Designing a minibinder against a Streptomyces HxlR family transcriptional regulator

Target sequence: MDTGFDLREHGGVDVFLRDCPTRAVLELIASKWTMLVLVALEDGRPMRFAELRRRLDGVTPKVLTSTLRALEREGLLTRSVYPTVPPRVEYRLTGLGREVGGLLQSITDWSQANITAIQSARHDFDERAARTAEDAVDPVRPTEERFTRPG

Starting binder sequence: GLTEEDIERIVREIDELDGYEAIDMLQDIIEQVPDPRKRREFIEKQTAAFRMFLAATSPRALRRFRRELRRVVREVLEYLRRAQGQ

Predicted starting complex, target first:
Amino acid sequence: MDTGFDLREHGGVDVFLRDCPTRAVLELIASKWTMLVLVALEDGRPMRFAELRRRLDGVTPKVLTSTLRALEREGLLTRSVYPTVPPRVEYRLTGLGREVGGLLQSITDWSQANITAIQSARHDFDERAARTAEDAVDPVRPTEERFTRPG
Amino acid sequence: GLTEEDIERIVREIDELDGYEAIDMLQDIIEQVPDPRKRREFIEKQTAAFRMFLAATSPRALRRFRRELRRVVREVLEYLRRAQGQ
Repeated sequence: MDTGFDLREHGGVDVFLRDCPTRAVLELIASKWTMLVLVALEDGRPMRFAELRRRLDGVTPKVLTSTLRALEREGLLTRSVYPTVPPRVEYRLTGLGREVGGLLQSITDWSQANITAIQSARHDFDERAARTAEDAVDPVRPTEERFTRPG
Repeated sequence: GLTEEDIERIVREIDELDGYEAIDMLQDIIEQVPDPRKRREFIEKQTAAFRMFLAATSPRALRRFRRELRRVVREVLEYLRRAQGQ
């Protein structure tokens, strides 16, 4: 196994190598709030910080700002400041950001289309787990009951 | 409704944001003010605070901005609390 590590492969991109630089990008875009920001901005329309906060139900301002900073750092979105009265601050995806936003939109579409099947599988799993726990507390009837009690 | 503890939590949350985001959140709070005359008053204070932020080139200037930001956010929230009967 150790002989499989080539220093020249270390500079190439291969998501299945632990040192691949794309893994950090994948970790970023796979997080819930990052994914939702990218999807919210996917259509190319700029949004204010407060608009994003309202659209992403449940996000705190602190989590949103750190998410936006991370995306800006990776070149997936830009911030624009307009010196109006009152002032206006907008966020918009870059071309690269829109490409990944489109991919993530497909993932969210899949999730929404399949949620019933996923919930049914979870229900079935939980029902089996409860039955197993119930059997452990109240085990299968003793053999004596099956033999009409020999005495 | 808003409690004093809620107001101080929101002030802290906004103060921790980048100045641009903080001003945008303050605008969102000001937009909830129903009285147009009071809303204009708060916008003027918001604009003055934003100008302090844009002009800030030193840590002292940023501390002045942060102090003013907290004051204005608290003022708007206190006004909203009183308008809601809290």

Every structure here is computed, and every binding outcome is inferred from those structures rather than measured.

1. Does the binder substitution T47Y favor or disfavor binding? Prediction: It does neither. In helix 3, T47 only grazes target V85, while the larger tyrosine rests against both V85 and P87. The added contact brings no evident benefit, so the starting design remains the incumbent, the best so far and the parent of the next mutant.

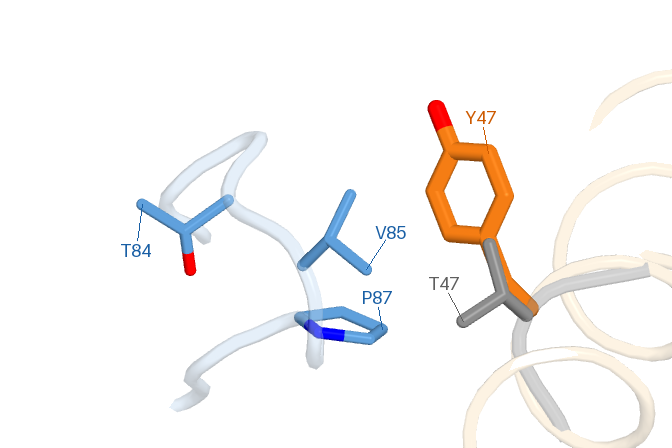
T47Y beside target T84, V85 and P87, with the old side chain gray, the new one orange and target residues blue. Here and below, any dashes link polar atoms that lie close in one sampled model; the text follows the consensus of the predictions, so the two can differ.

2. True or false: relative to the incumbent, E13L with Q27E would favor binding? Prediction: False; the pair would disfavor it. In helix 1, L13 makes fuller contact with target P61. In helix 2, E27 keeps target P86 but trades packing against R48 for a salt bridge. Binder I23 loses target P87, and binder D24 loses its backbone hydrogen bond to R48. Neither substitution can be blamed alone, and both are dropped.

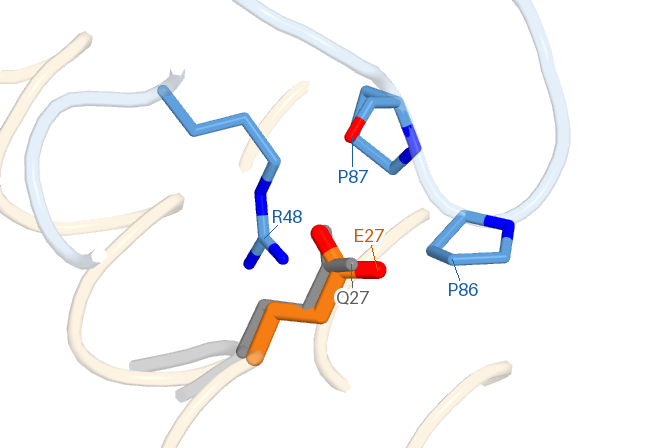
Q27E beside target R48, P86 and P87.

3. Would the E44L mutant bind more weakly than the incumbent, or more strongly? Prediction: More strongly, most likely. E44 in helix 3 has no lasting target contact, and leucine only brushes target V85. However, binder I43 and T47 now lie against V85, although binder M25 loses target A50. Leucine may help seat the helix against this nonpolar loop. E44L is carried forward.

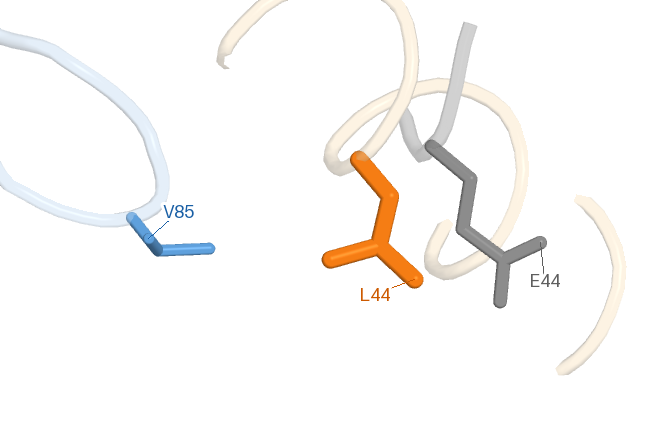
E44L beside target V85.

4. Do L17A and E31R together favor or disfavor binding? Prediction: They disfavor it. Binder loop residue L17 covers target F49 and P61, contacts that alanine gives up. In helix 2, R31 replaces a salt bridge to target R48 with a nearby like charge. Binder D28 picks up a bridge to R48, while binder M25 loses target R53. Lost packing and repulsion could both contribute, and the incumbent stays.

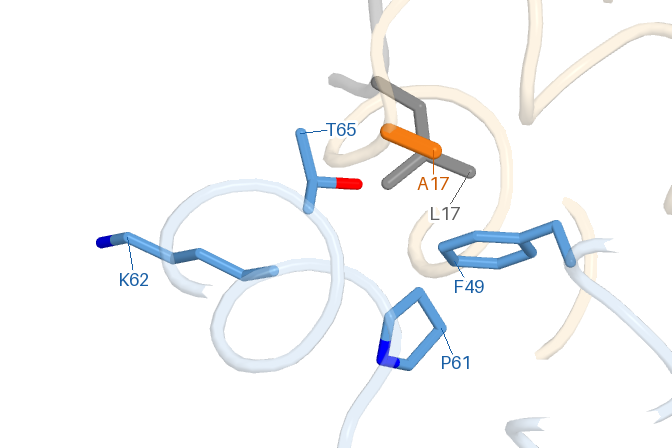
L17A beside target F49, P61, K62 and T65.

5. True or false: E21A with D24Y would improve on the incumbent's binding? Prediction: False; binding would be far weaker. In helix 2, E21 forms salt bridges with target R69 and R79 and a hydrogen bond with Y91. Binder D24 pairs with target R48 and hydrogen-bonds to the backbone of F49 and A50. The mutant cannot be placed reliably on the target, so its contacts are unknown. One or both acids probably anchor the interface, and both stay.

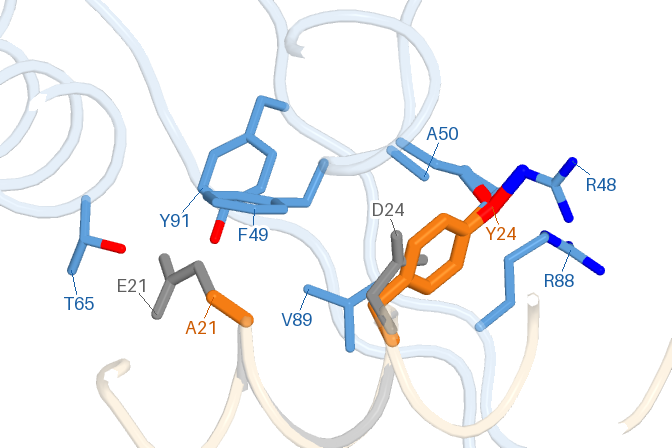
E21A and D24Y with target residues including R48, F49, A50, T65 and Y91.

6. Would the mutant carrying M25Q and Q27L bind more weakly or more strongly? Prediction: More strongly, most likely. Both positions lie in helix 2. Q25 keeps methionine's contact with target F49 but not R53, and L27 meets target R48 and P86 just as glutamine does. Leucine may better suit the proline ring and the arginine's hydrocarbon stem, but the contacts do not reveal which substitution helps. Both are carried forward.

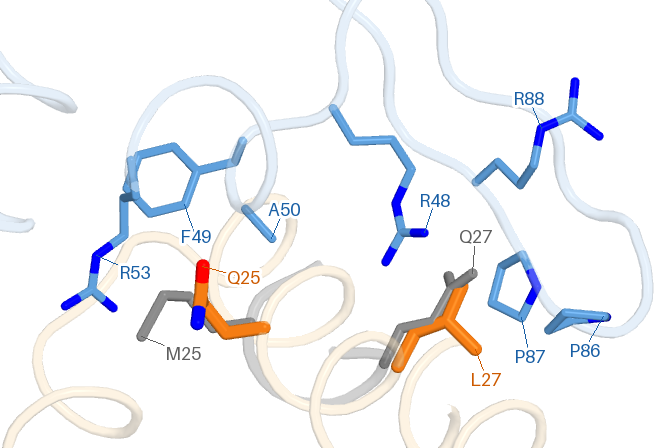
M25Q and Q27L with target residues including R48, F49, R53 and P86.

7. Does L27E favor or disfavor binding? Prediction: It strongly disfavors it. Glutamate still touches target P86 and exchanges packing against R48 for a salt bridge. Elsewhere, binder E13 loses its bridge to target R53, and binder Q46 loses target P87. Nonpolar contact seems worth more here than another charge pair. L27 stays.

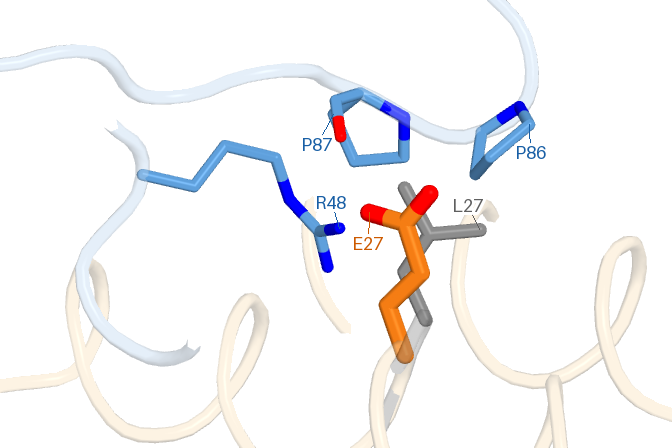
L27E beside target R48, P86 and P87.

8. True or false: relative to the incumbent, D18E would favor binding? Prediction: False; binding would be essentially unaffected. In the binder loop, D18 pairs with target R69, while the longer glutamate reaches both R69 and R79. Binder Q25 also gains a hydrogen bond to target R53. Either acid appears adequate beside these arginines, and D18 stays.

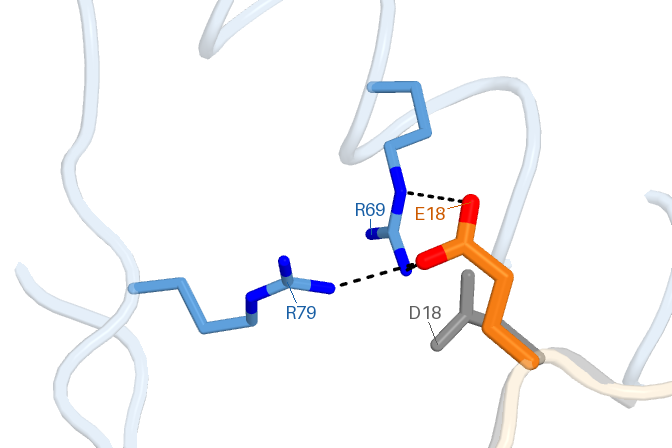
D18E beside target R69 and R79.

9. Would the I29L mutant bind more weakly or more strongly? Prediction: Probably neither; the two are roughly equal. Neither side chain at this helix 2 position holds a contact with the target, which may explain why exchanging similar nonpolar residues matters little. The incumbent stands.

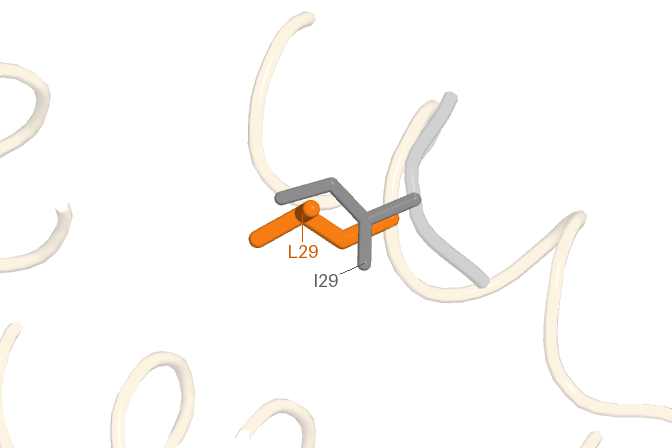
I29L, with no target residue near enough to be drawn.

10. Does L17V favor or disfavor binding? Prediction: It favors it. Valine preserves the loop's contacts with target F49 and P61 and adds T65. Binder E21 also gains a hydrogen bond to T65 and packing against target Y91. The shorter, beta-branched side chain may let the loop and adjoining helix settle more snugly. L17V is carried forward.

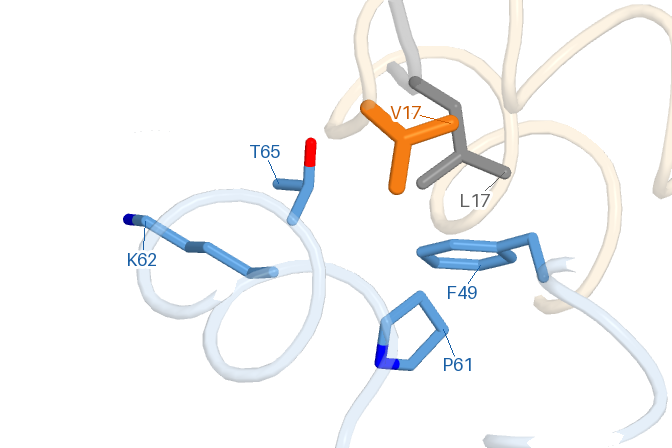
L17V beside target F49, P61, K62 and T65.

11. True or false: D28T with L44K would favor binding? Prediction: False; binding would be about the same. In helix 2, T28 keeps target A50 but exchanges a salt bridge with R54 for a hydrogen bond with R48. Binder K44 loses leucine's glancing contact with target V85, and binder D18 loses a bridge to target R79. The effects may be small or may offset each other. Neither substitution is kept.

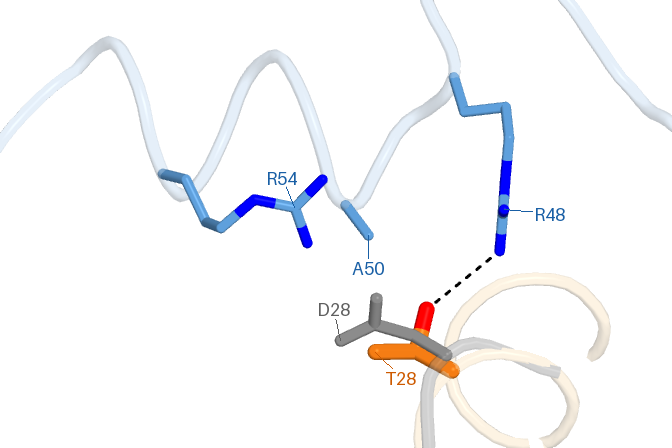
D28T beside target R48, A50 and R54.

12. Would the Q46M mutant bind more weakly than the incumbent, or more strongly? Prediction: Probably neither. Q46 in helix 3 leans on target P87, and methionine spans both P86 and P87. A nonpolar side chain is compatible with these rings, but wider contact yields no clear gain. Q46 stays.

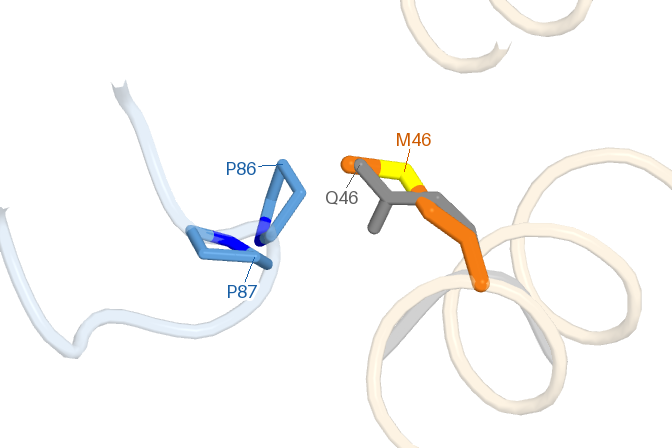
Q46M beside target P86 and P87.

13. Does V17F favor or disfavor binding? Prediction: It disfavors it. Phenylalanine keeps target F49 and P61 but loses T65. Binder E21 and Q25 lose packing against target Y91 and F49, respectively, although binder I23 and D24 gain contacts. The bulky ring may shift the binder into a poorer fit. V17 stays.

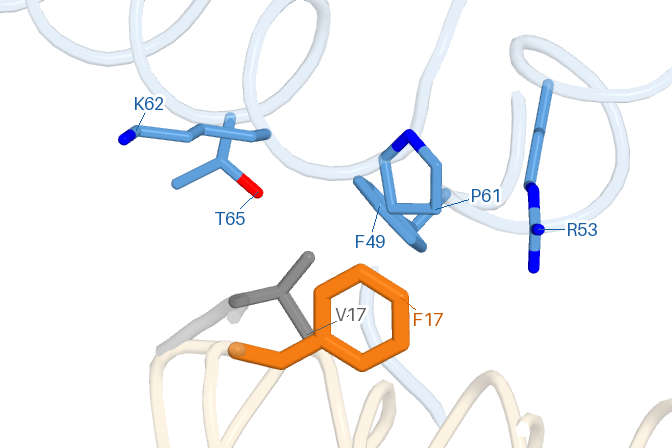
V17F with target residues including F49, P61 and T65.

14. True or false: relative to the incumbent, L27D would favor binding? Prediction: False; it would strongly disfavor it. Like glutamate, aspartate retains target P86 and forms a salt bridge with R48 in place of leucine's packing. Binder T47 loses target P87 as binder I23 gains it. This second acid supports the inference that the site prefers a nonpolar partner. L27 stays.

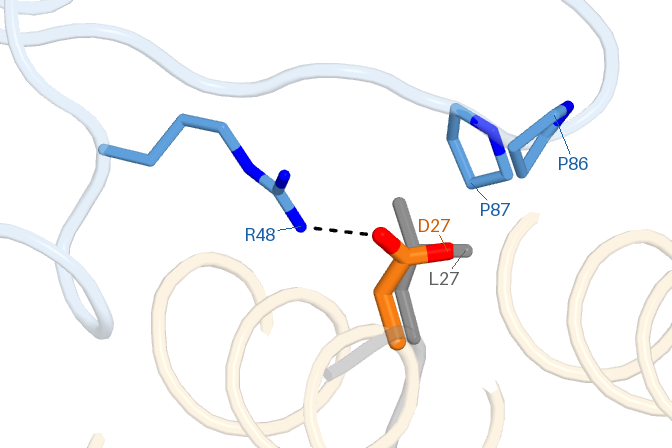
L27D beside target R48, P86 and P87.

15. Would the E13Q mutant bind more weakly or more strongly? Prediction: Probably neither; binding is roughly equal. Glutamine keeps this helix 1 position against target P61 but, being neutral, gives up the salt bridge to R53. That bridge appears dispensable. The incumbent stands.

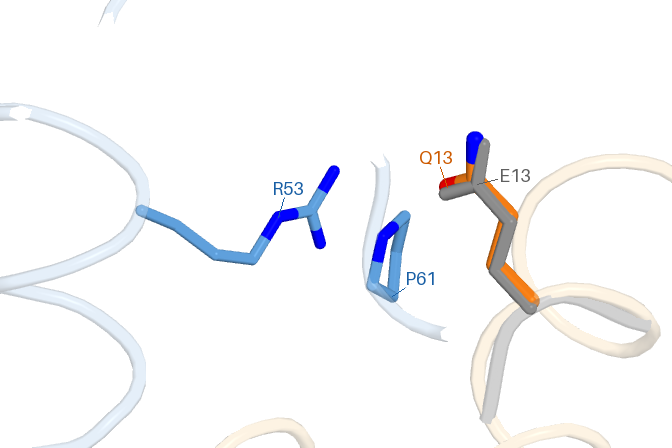
E13Q beside target R53 and P61.

16. Does E21K favor or disfavor binding? Prediction: It strongly disfavors it. Lysine still touches target F49, T65 and Y91 and adds L68, but loses the R69 salt bridge and T65 hydrogen bond. Binder V17 also loses T65, and binder D18 loses its bridge to target R79. A positive charge probably sits poorly near these arginines, despite the packing. E21 stays.

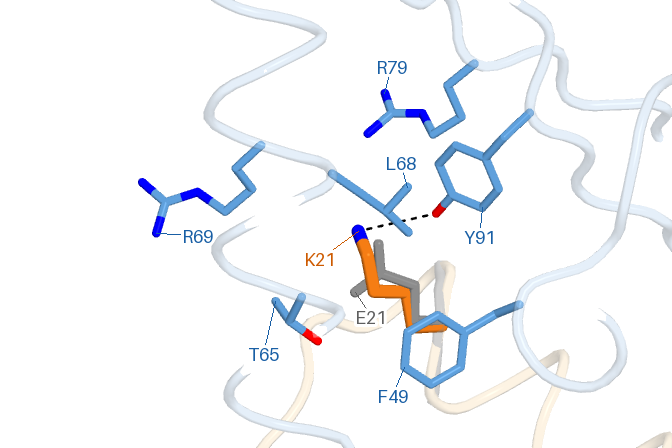
E21K beside target F49, T65, L68, R69, R79 and Y91.

17. True or false: V17L with L27Q would favor binding? Prediction: False; binding would be far weaker. Both substitutions restore starting residues. Binder L17 keeps target P61 but loses F49 and T65, while binder Q27 still meets target R48 and P86. Binder E13 loses target R53 and P61, and binder D18 loses target R79. The result fits a preference for V17 and L27 without separating their contributions. The incumbent stands.

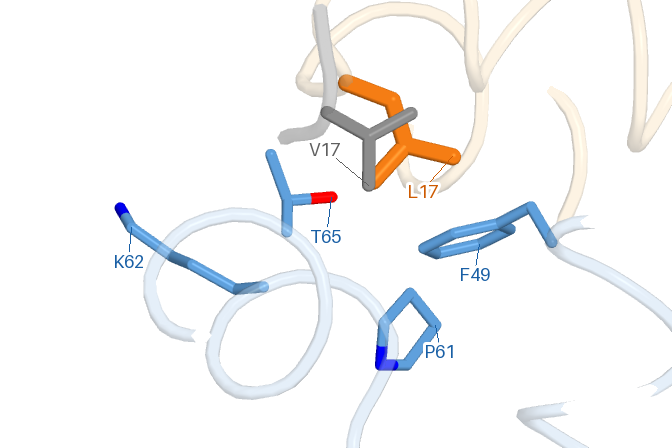
V17L beside target F49, P61, K62 and T65.

The best design overall carries L17V, M25Q, Q27L and E44L. Its interface is modeled with confidence, and it is predicted to bind far better than the start.

Final sequence: GLTEEDIERIVREIDEVDGYEAIDQLLDIIEQVPDPRKRREFILKQTAAFRMFLAATSPRALRRFRRELRRVVREVLEYLRRAQGQ

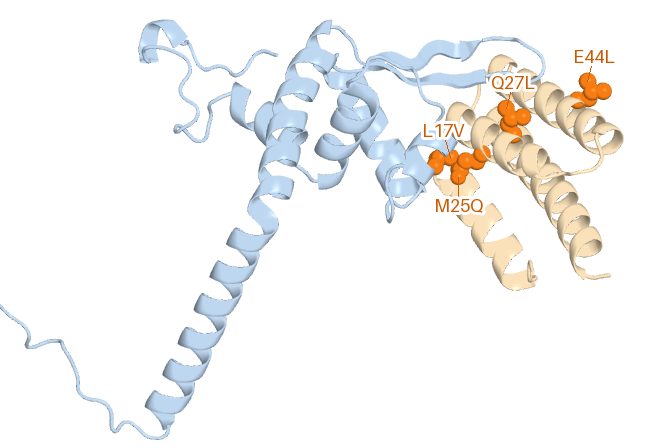
The final complex, with the target pale blue, the binder pale orange and side chains that differ from the start as orange spheres.

Against this target, the predictions favor well-placed acids alongside closely fitting nonpolar side chains. Binder E21 engages target T65, R69 and Y91. Binder D24, changed only together with E21, engages target R48 and the A50 backbone. Acids at binder positions 18, 28 and 31 meet target arginines, while binder Y20 lies against target R79, V81 and V89.

The predictions also favor compact valine at binder position 17, against target F49, P61 and T65, and leucine at 27, against target R48 and P86. The separate value of binder Q25 is untested. Leucine at 44 appears to help indirectly, as helix 3 covers target V85 through P87, though extra contact from positions 46 or 47 adds little. For predicted binding, avoid a bulky ring at 17, a positive charge at 21 and an acid at 27, even though that acid forms a salt bridge.